# A nanobody at a helical site on an XRE-family regulator

A phenylalanine projecting from one of the target's helices marked this site, with greasy side chains around it and charged ones toward the rim. The target was an XRE-family transcriptional regulator from Allomeiothermus silvanus, possibly a single domain of it. Every structure and change in binding here was computed, not measured.

Target sequence: MYTMAASAGQIEYHFGKFLRHIREKYKFTQEDVARIIDKSTAYVSNAENGKLGADKIAAIIEAFIDHFLS

Starting nanobody, numbered sequentially along its chain: EVQLVESGGGLVQAGGFLRLSCELRGSTFSKASTAWFRQAPGKEREFVAGMIGEPFYMEFVKGRFTISRDNAKSTVYLQMSSLKPEDTAIYFCARSARDQRLSLFFGGGYWGRGTQVTVSS

Predicted complex (target, then binder):
């Protein structure tokens, strides 16, 4: 039996992979992302690995797009 | 008022291709996404691909599908190639709420009526 967090949830997993993909595509580091959201690099790493709630990962994706790609 | 008009579905043989269109009518939002979901009989609706500031694809498409946008026509396309019987489903276009590009994954947004894609072997 798994807990919600332990499964890395299908949605959390895909959001995390998407965040990593766009960050790498545009050649930003996890530190770059961490700085704009005022969090640690570990927080960004956890997001990319689907180890945060889906709403939190989505918020990082939104911030990334608004800050770097707009 | 946001309206979504889907087209381009149909019957095609395995290995074939289709282009689905989603025309966005009415007021639109600058910080929104447009995405394609699908639902096969007896299965849950699943995300396929979306324009979420950037193209975002599920693993099962593996480069077979390409999402694109034509701003002049207010239309988002799903170009589907190398189609398989497993791709048979009703394909829905969806548009997110303003400032919540990912709301579609949580049951939000505006949804079209869907267009049937049937892939025969």
């Amino acid at each position: 039996m798994y807990t919600m967090a332990a499964s890395a949830g299908q949605i959390e997993y895909h959001f995390g992979k998407f965040l990593r993909h766009i960050r790498e595509k545009y050649k930003f580091t996890q530190e770059d992302v961490a700085r704009i959201i005022d969090k640690s690099t570990a927080y960004v790493s956890n997001a990319e690995n689907g180890k945060l709630g889906a709403d939190k990962i989505a918020a990082i994706i939104e911030a990334f797009i608004d800050h770097f790609l707009s | 008022e946001v309206q979504l008009v889907e087209s381009g579905g149909g019957l095609v043989q395995a290995g074939g291709f289709l282009r689905l269109s989603c025309e966005l009518r009415g007021s639109t939002f600058s910080k929104a996404s447009t995405a394609w979901f699908r639902q096969a009989p007896g299965k849950e609706r699943e995300f396929v691909a979306g324009m979420i500031g950037e193209p975002f694809y599920m693993e099962f498409v593996k480069g077979r599908f390409t999402i694109s946008r034509d701003n002049a026509k207010s239309t988002v396309y799903l170009q589907m190639s190398s189609l398989k019987p497993e791709d048979t489903a009703i394909y829905f276009c969806a548009r997110s709420a303003r400032d919540q590009r990912l709301s579609l994954f949580f049951g939000g947004g505006y949804w079209g009526r869907g267009t049937q894609v049937t892939v025969s072997s």

That phenylalanine, target Phe15, lay against Leu102, Phe105 and Phe106 of the binder's CDR3 loop. Ile52, Glu54 and Phe56 of CDR2 gathered around nearby target Phe18. This design served as the first lead.

## Trial 1: F105Q

F105Q gave a severely impaired binder in the prediction and was dropped. Binder Phe105 had rested against target Ile11 and Phe15, a greasy surface that probably suited a polar amide poorly. The variant could not be placed reliably.

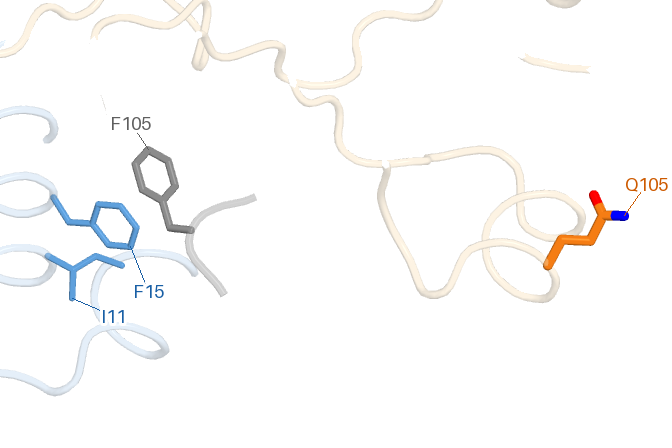
F105Q overlaid on the earlier pose, with the old side chain gray, the new one orange, and target Ile11 and Phe15 blue. Dashes in these pictures mark polar contacts in a single prediction; only those that persist from model to model count as bonds in the text.

## Trial 2: F56Y and L102Y

According to the model, F56Y with L102Y greatly diminished binding. Binder Phe56 had touched target His14 and Phe18, and Leu102 had met target Phe15, Ala58 and Ile61. Burying new hydroxyls may have been costly, but the pose was uncertain and neither mutation was isolated.

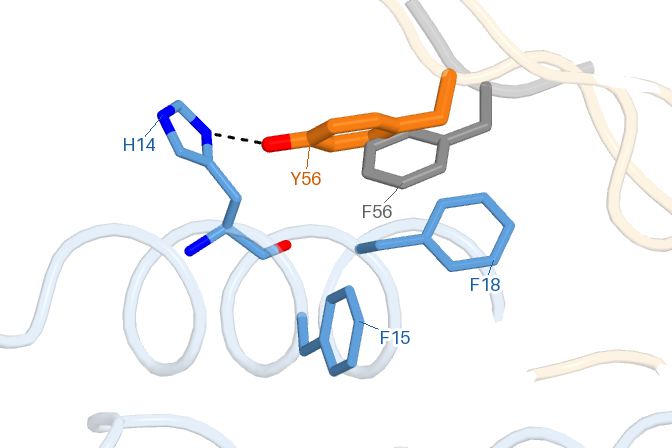
F56Y beside target His14, Phe15 and Phe18.

## Trial 3: R101H

R101H was computed to destabilize binding. Histidine kept the backbone hydrogen bond to target Glu62 and the packing against Glu62 and Ile65, but lost arginine's salt bridges to Glu62 and Asp66. Among other shifts, binder Asp99 came near the like-charged target Asp66. This acidic patch apparently favored a long, positive side chain.

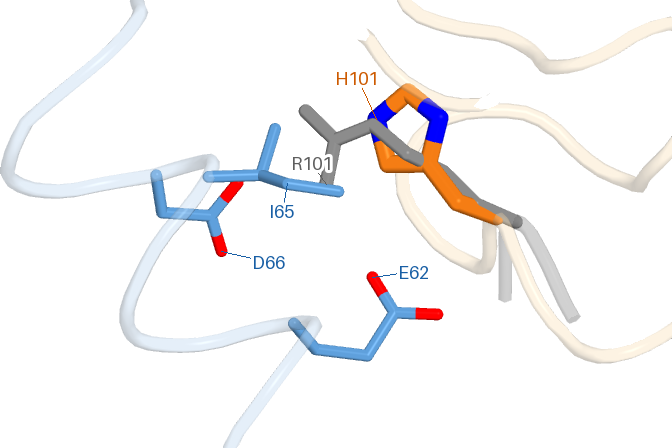
R101H with target Glu62, Ile65 and Asp66.

## Trial 4: M58W and F105L

The variant carrying M58W and F105L was expected to bind far more weakly than the current lead. Binder Met58 had leaned on target His14, and Phe105 on target Ile11 and Phe15. With no dependable structure, added bulk and a lost ring were both plausible causes.

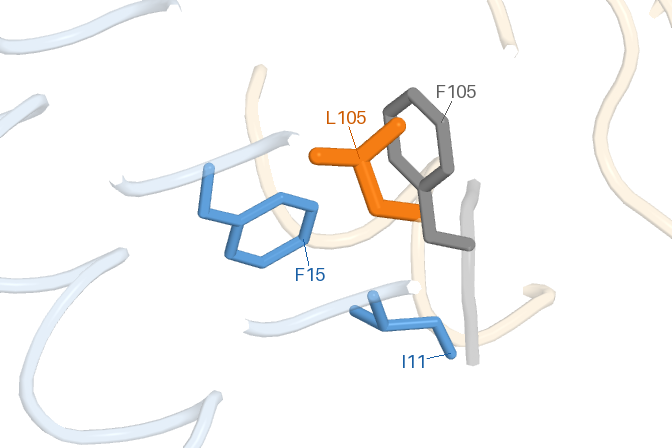
F105L near target Ile11 and Phe15.

## Trial 5: L102F

L102F bound better in the model and became the current lead. Binder Phe102 kept leucine's contacts with target Phe15, Ala58 and Ile61 and also reached Phe18 and Glu62. The larger ring presumably filled the space between the helices more completely.

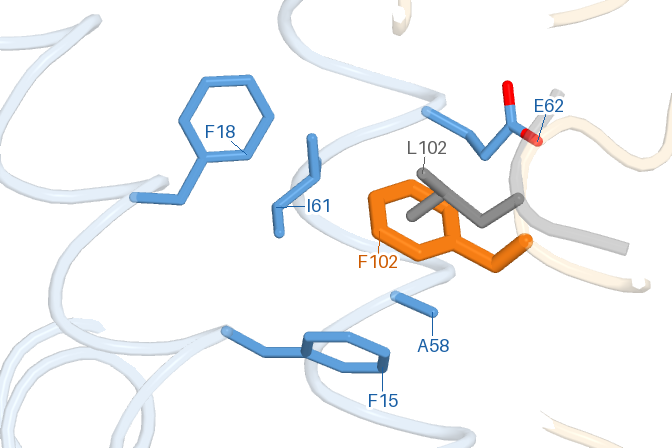
L102F among target Phe15, Phe18, Ala58, Ile61 and Glu62.

## Trial 6: F56K

F56K was predicted to be highly detrimental, and no convincing pose emerged. Binder Phe56 had covered target His14 and Phe18. Lysine offered those rings no flat face, and its charge was probably costly to shield from water.

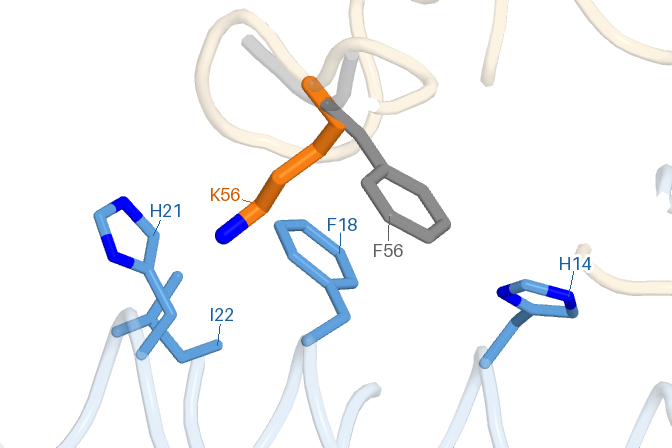
F56K overlaid on the earlier pose, with target His14, Phe18, His21 and Ile22.

## Trial 7: F56W and D99P

F56W with D99P gave an improved binder in the prediction, and both joined L102F in the current lead. Binder Trp56 held on to target His14 and Phe18 and extended to Met4 and Phe15. Binder Asp99 had only grazed target Glu62, and Pro99 made no lasting contact. Elsewhere, binder Phe102 gained a backbone hydrogen bond to target Glu62, while Phe105 lost target Ile11.

The broader indole may have improved packing, or proline may have stiffened CDR3 while removing a negative charge near the acidic patch. The credit could not be divided.

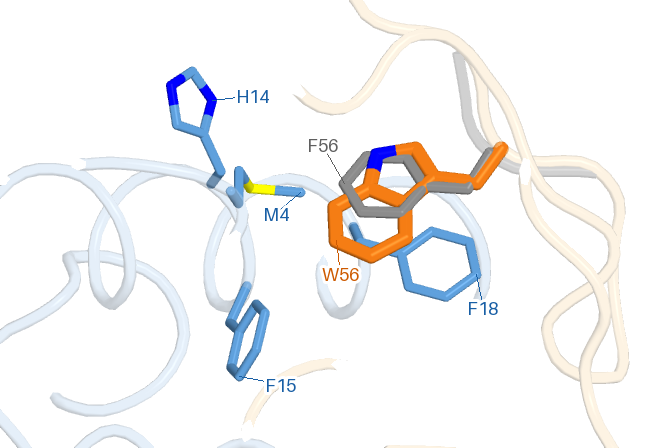
F56W against target Met4, His14, Phe15 and Phe18.

## Trial 8: F102K and F106E

By the model's account, F102K with F106E sharply diminished binding. Binder Phe102 had sat between the helices, and Phe106 against target Phe15 and Ala54. The new arrangement was unresolved, but charges likely fitted this largely nonpolar surface badly.

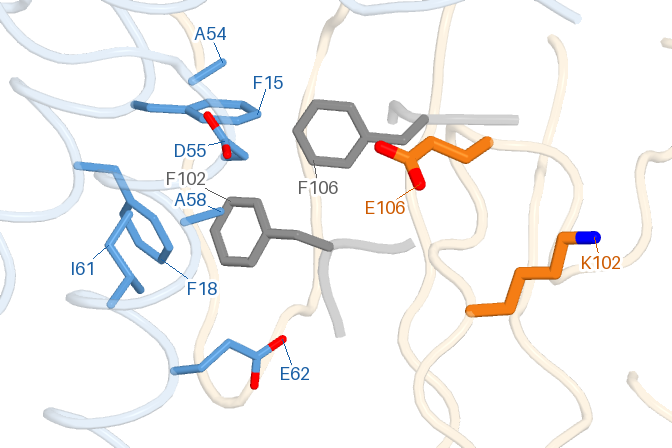
F102K and F106E overlaid on the earlier pose, near target Phe15, Phe18, Ala54 and Ala58.

## Trial 9: F105H

F105H was computed to be strongly destabilizing, leaving no trustworthy pose. In the current lead, binder Phe105 lay against target Met4 and Phe15. Histidine is aromatic but smaller and more polar, so a ring alone seemed insufficient.

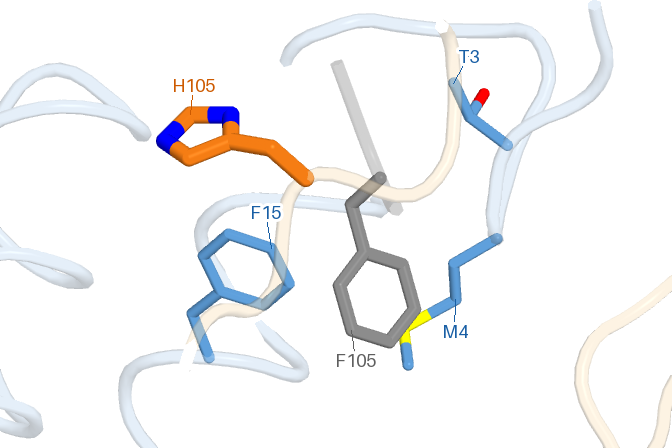
F105H overlaid on the earlier pose, with target Thr3, Met4 and Phe15.

## Trial 10: F105L

F105L, now alone, was expected to bind much more weakly than the current lead. Its contacts could not be assigned. Leucine preserved hydrophobicity, which suggested that target Met4 and Phe15 also needed phenylalanine's size or flatness.

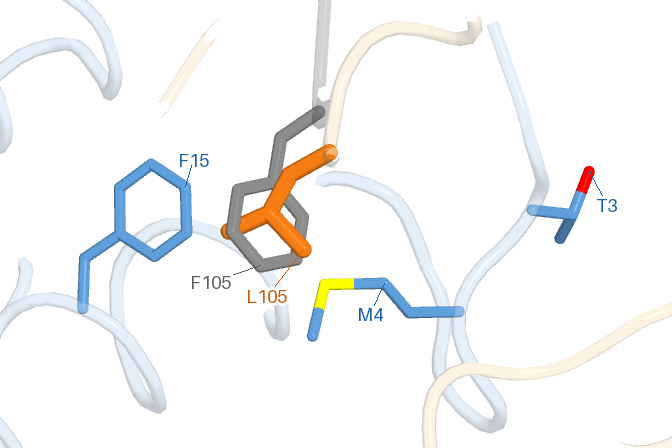
F105L beside target Thr3, Met4 and Phe15.

## Trial 11: I52V and F102I

Against the current lead, I52V with F102I bound far worse in the model. Binder Ile52 and Phe102 had both touched target Phe18. Shrinking them may have uncovered that ring, though the pose was too uncertain to tell.

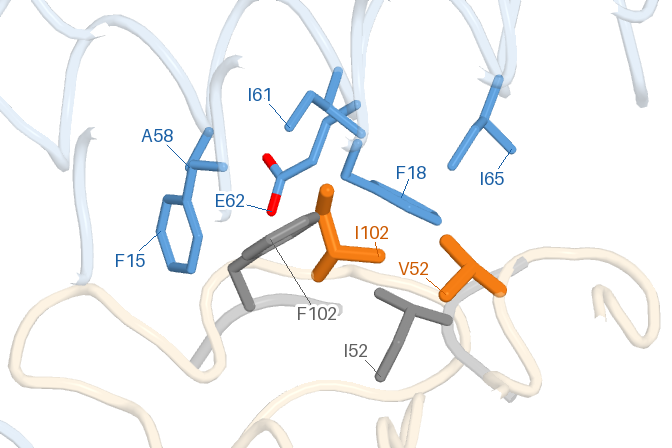
F102I and I52V with target Phe15, Phe18, Ile61 and Ile65.

## Trial 12: F105S and G107L

F105S with G107L was predicted to be very harmful, and the variant found no reliable placement. Serine removed the binder's ring from target Met4 and Phe15. Binder Gly107 had made no steady contact, but replacing it could have strained the loop.

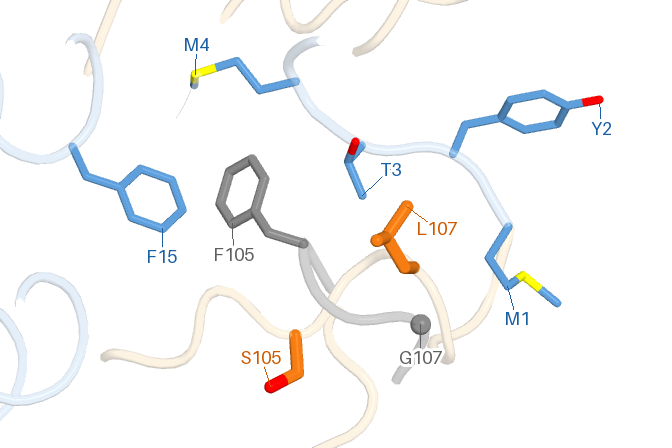
F105S and G107L overlaid on the earlier pose, near target Tyr2, Met4 and Phe15.

## Trial 13: F105M

F105M yielded a badly impaired binder in the prediction. Binder Met105 still touched target Met4 and Phe15, just as phenylalanine had, so the contacts did not explain the loss. Perhaps a flexible chain packed less snugly than a rigid ring.

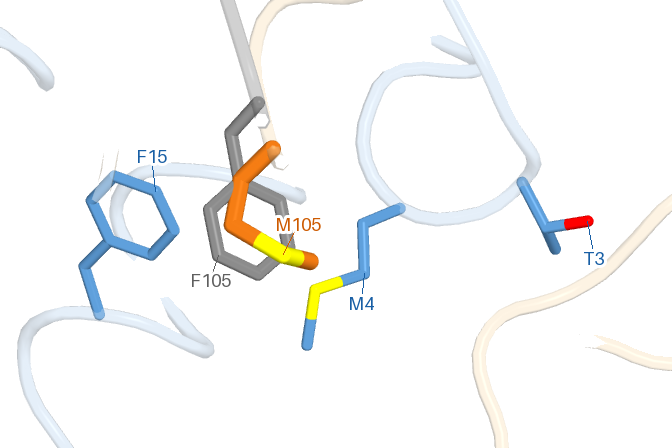
F105M with target Thr3, Met4 and Phe15.

## Trial 14: F102L and G107F

The model indicated that F102L with G107F greatly weakened binding, without settling on a pose. Restoring leucine undid the mutation that had extended binder position 102 to target Phe18 and Glu62. Bulk in place of binder Gly107 may have added to the cost.

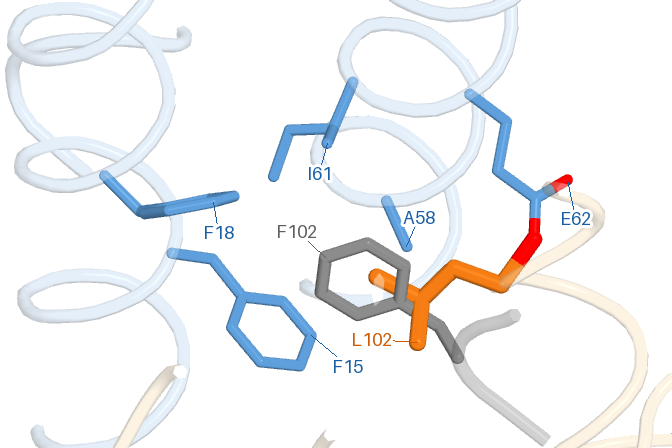
F102L among target Phe15, Phe18, Ala58, Ile61 and Glu62.

## Trial 15: R101I and F105I

R101I with F105I was computed to destabilize binding severely. The binder gave up both the charge that had paired with target Glu62 and Asp66 and the ring against target Met4 and Phe15. Either could have mattered, and the new contacts were undetermined.

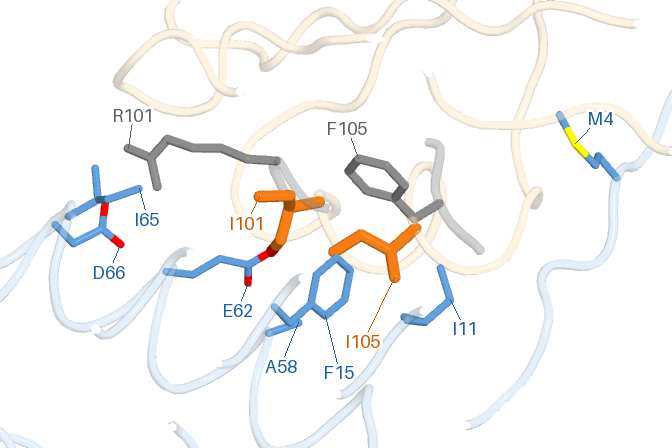
R101I and F105I near target Met4, Phe15, Glu62 and Asp66.

## Trial 16: R101K and F105A

The R101K and F105A variant was expected to fall far below the current lead, and its pose was unclear. Lysine could in principle still pair with target Glu62 or Asp66, whereas alanine could hardly cover target Met4 and Phe15. That cast suspicion on F105A, although R101K was never tried alone.

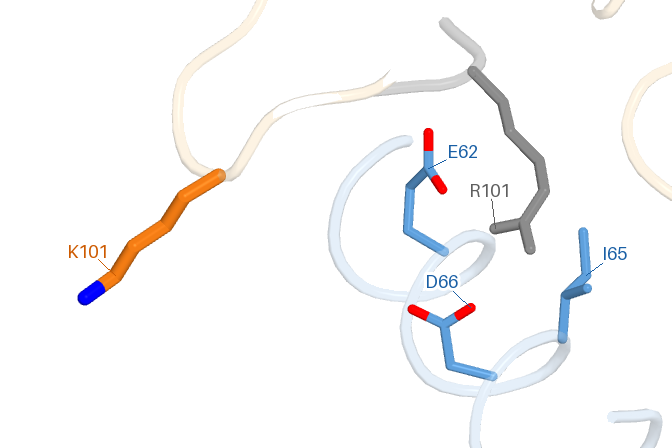
R101K overlaid on the earlier pose, with target Glu62, Ile65 and Asp66.

## Trial 17: I52V and W56F

Compared with the current lead, I52V with W56F bound far worse in the model. Binder Ile52 had packed against target Phe18, whereas valine only brushed Phe18 and Ile65. Binder Phe56 retained target His14, Phe15 and Phe18 but lost tryptophan's contact with Met4. Thinner packing at either position may have been responsible.

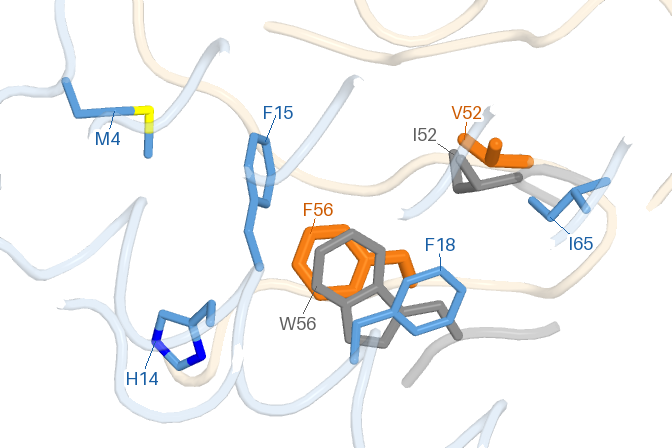
W56F and I52V with target Met4, His14, Phe15, Phe18 and Ile65.

## The resulting design and what the target favored

The best design came from trial 7 and carried F56W, D99P and L102F. It was predicted to bind far better than the start, with moderate confidence in the interface.

Final sequence: EVQLVESGGGLVQAGGFLRLSCELRGSTFSKASTAWFRQAPGKEREFVAGMIGEPWYMEFVKGRFTISRDNAKSTVYLQMSSLKPEDTAIYFCARSARPQRFSLFFGGGYWGRGTQVTVSS

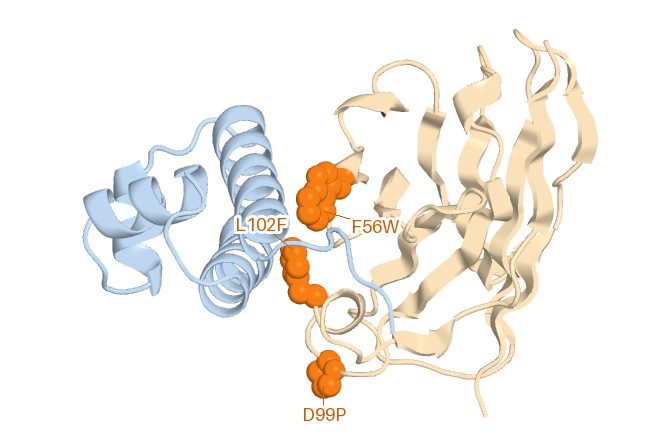
The final complex, with the target pale blue, the binder pale orange and side chains that differ from the start as orange spheres.

The predictions favored large aromatic side chains around target Phe15 and Phe18. On the binder, that meant phenylalanine at 102, between the helices, and at 105, where even leucine, methionine and histidine fared very poorly. Tryptophan at 56 was favored in company with Pro99. Binder Ile52, Met58 and Phe106 completed the nonpolar surface, though none was mutated alone.

At the rim, the models preferred arginine to histidine at binder position 101, facing target Glu62 and Asp66. Binder Lys31 paired with target Asp66, and binder Glu54 with target Lys25 and Tyr26, but neither was varied. The changes to avoid, on these predictions, were putting charged or polar groups into the aromatic cluster, shrinking its side chains, and removing the positive charge opposite the acidic patch.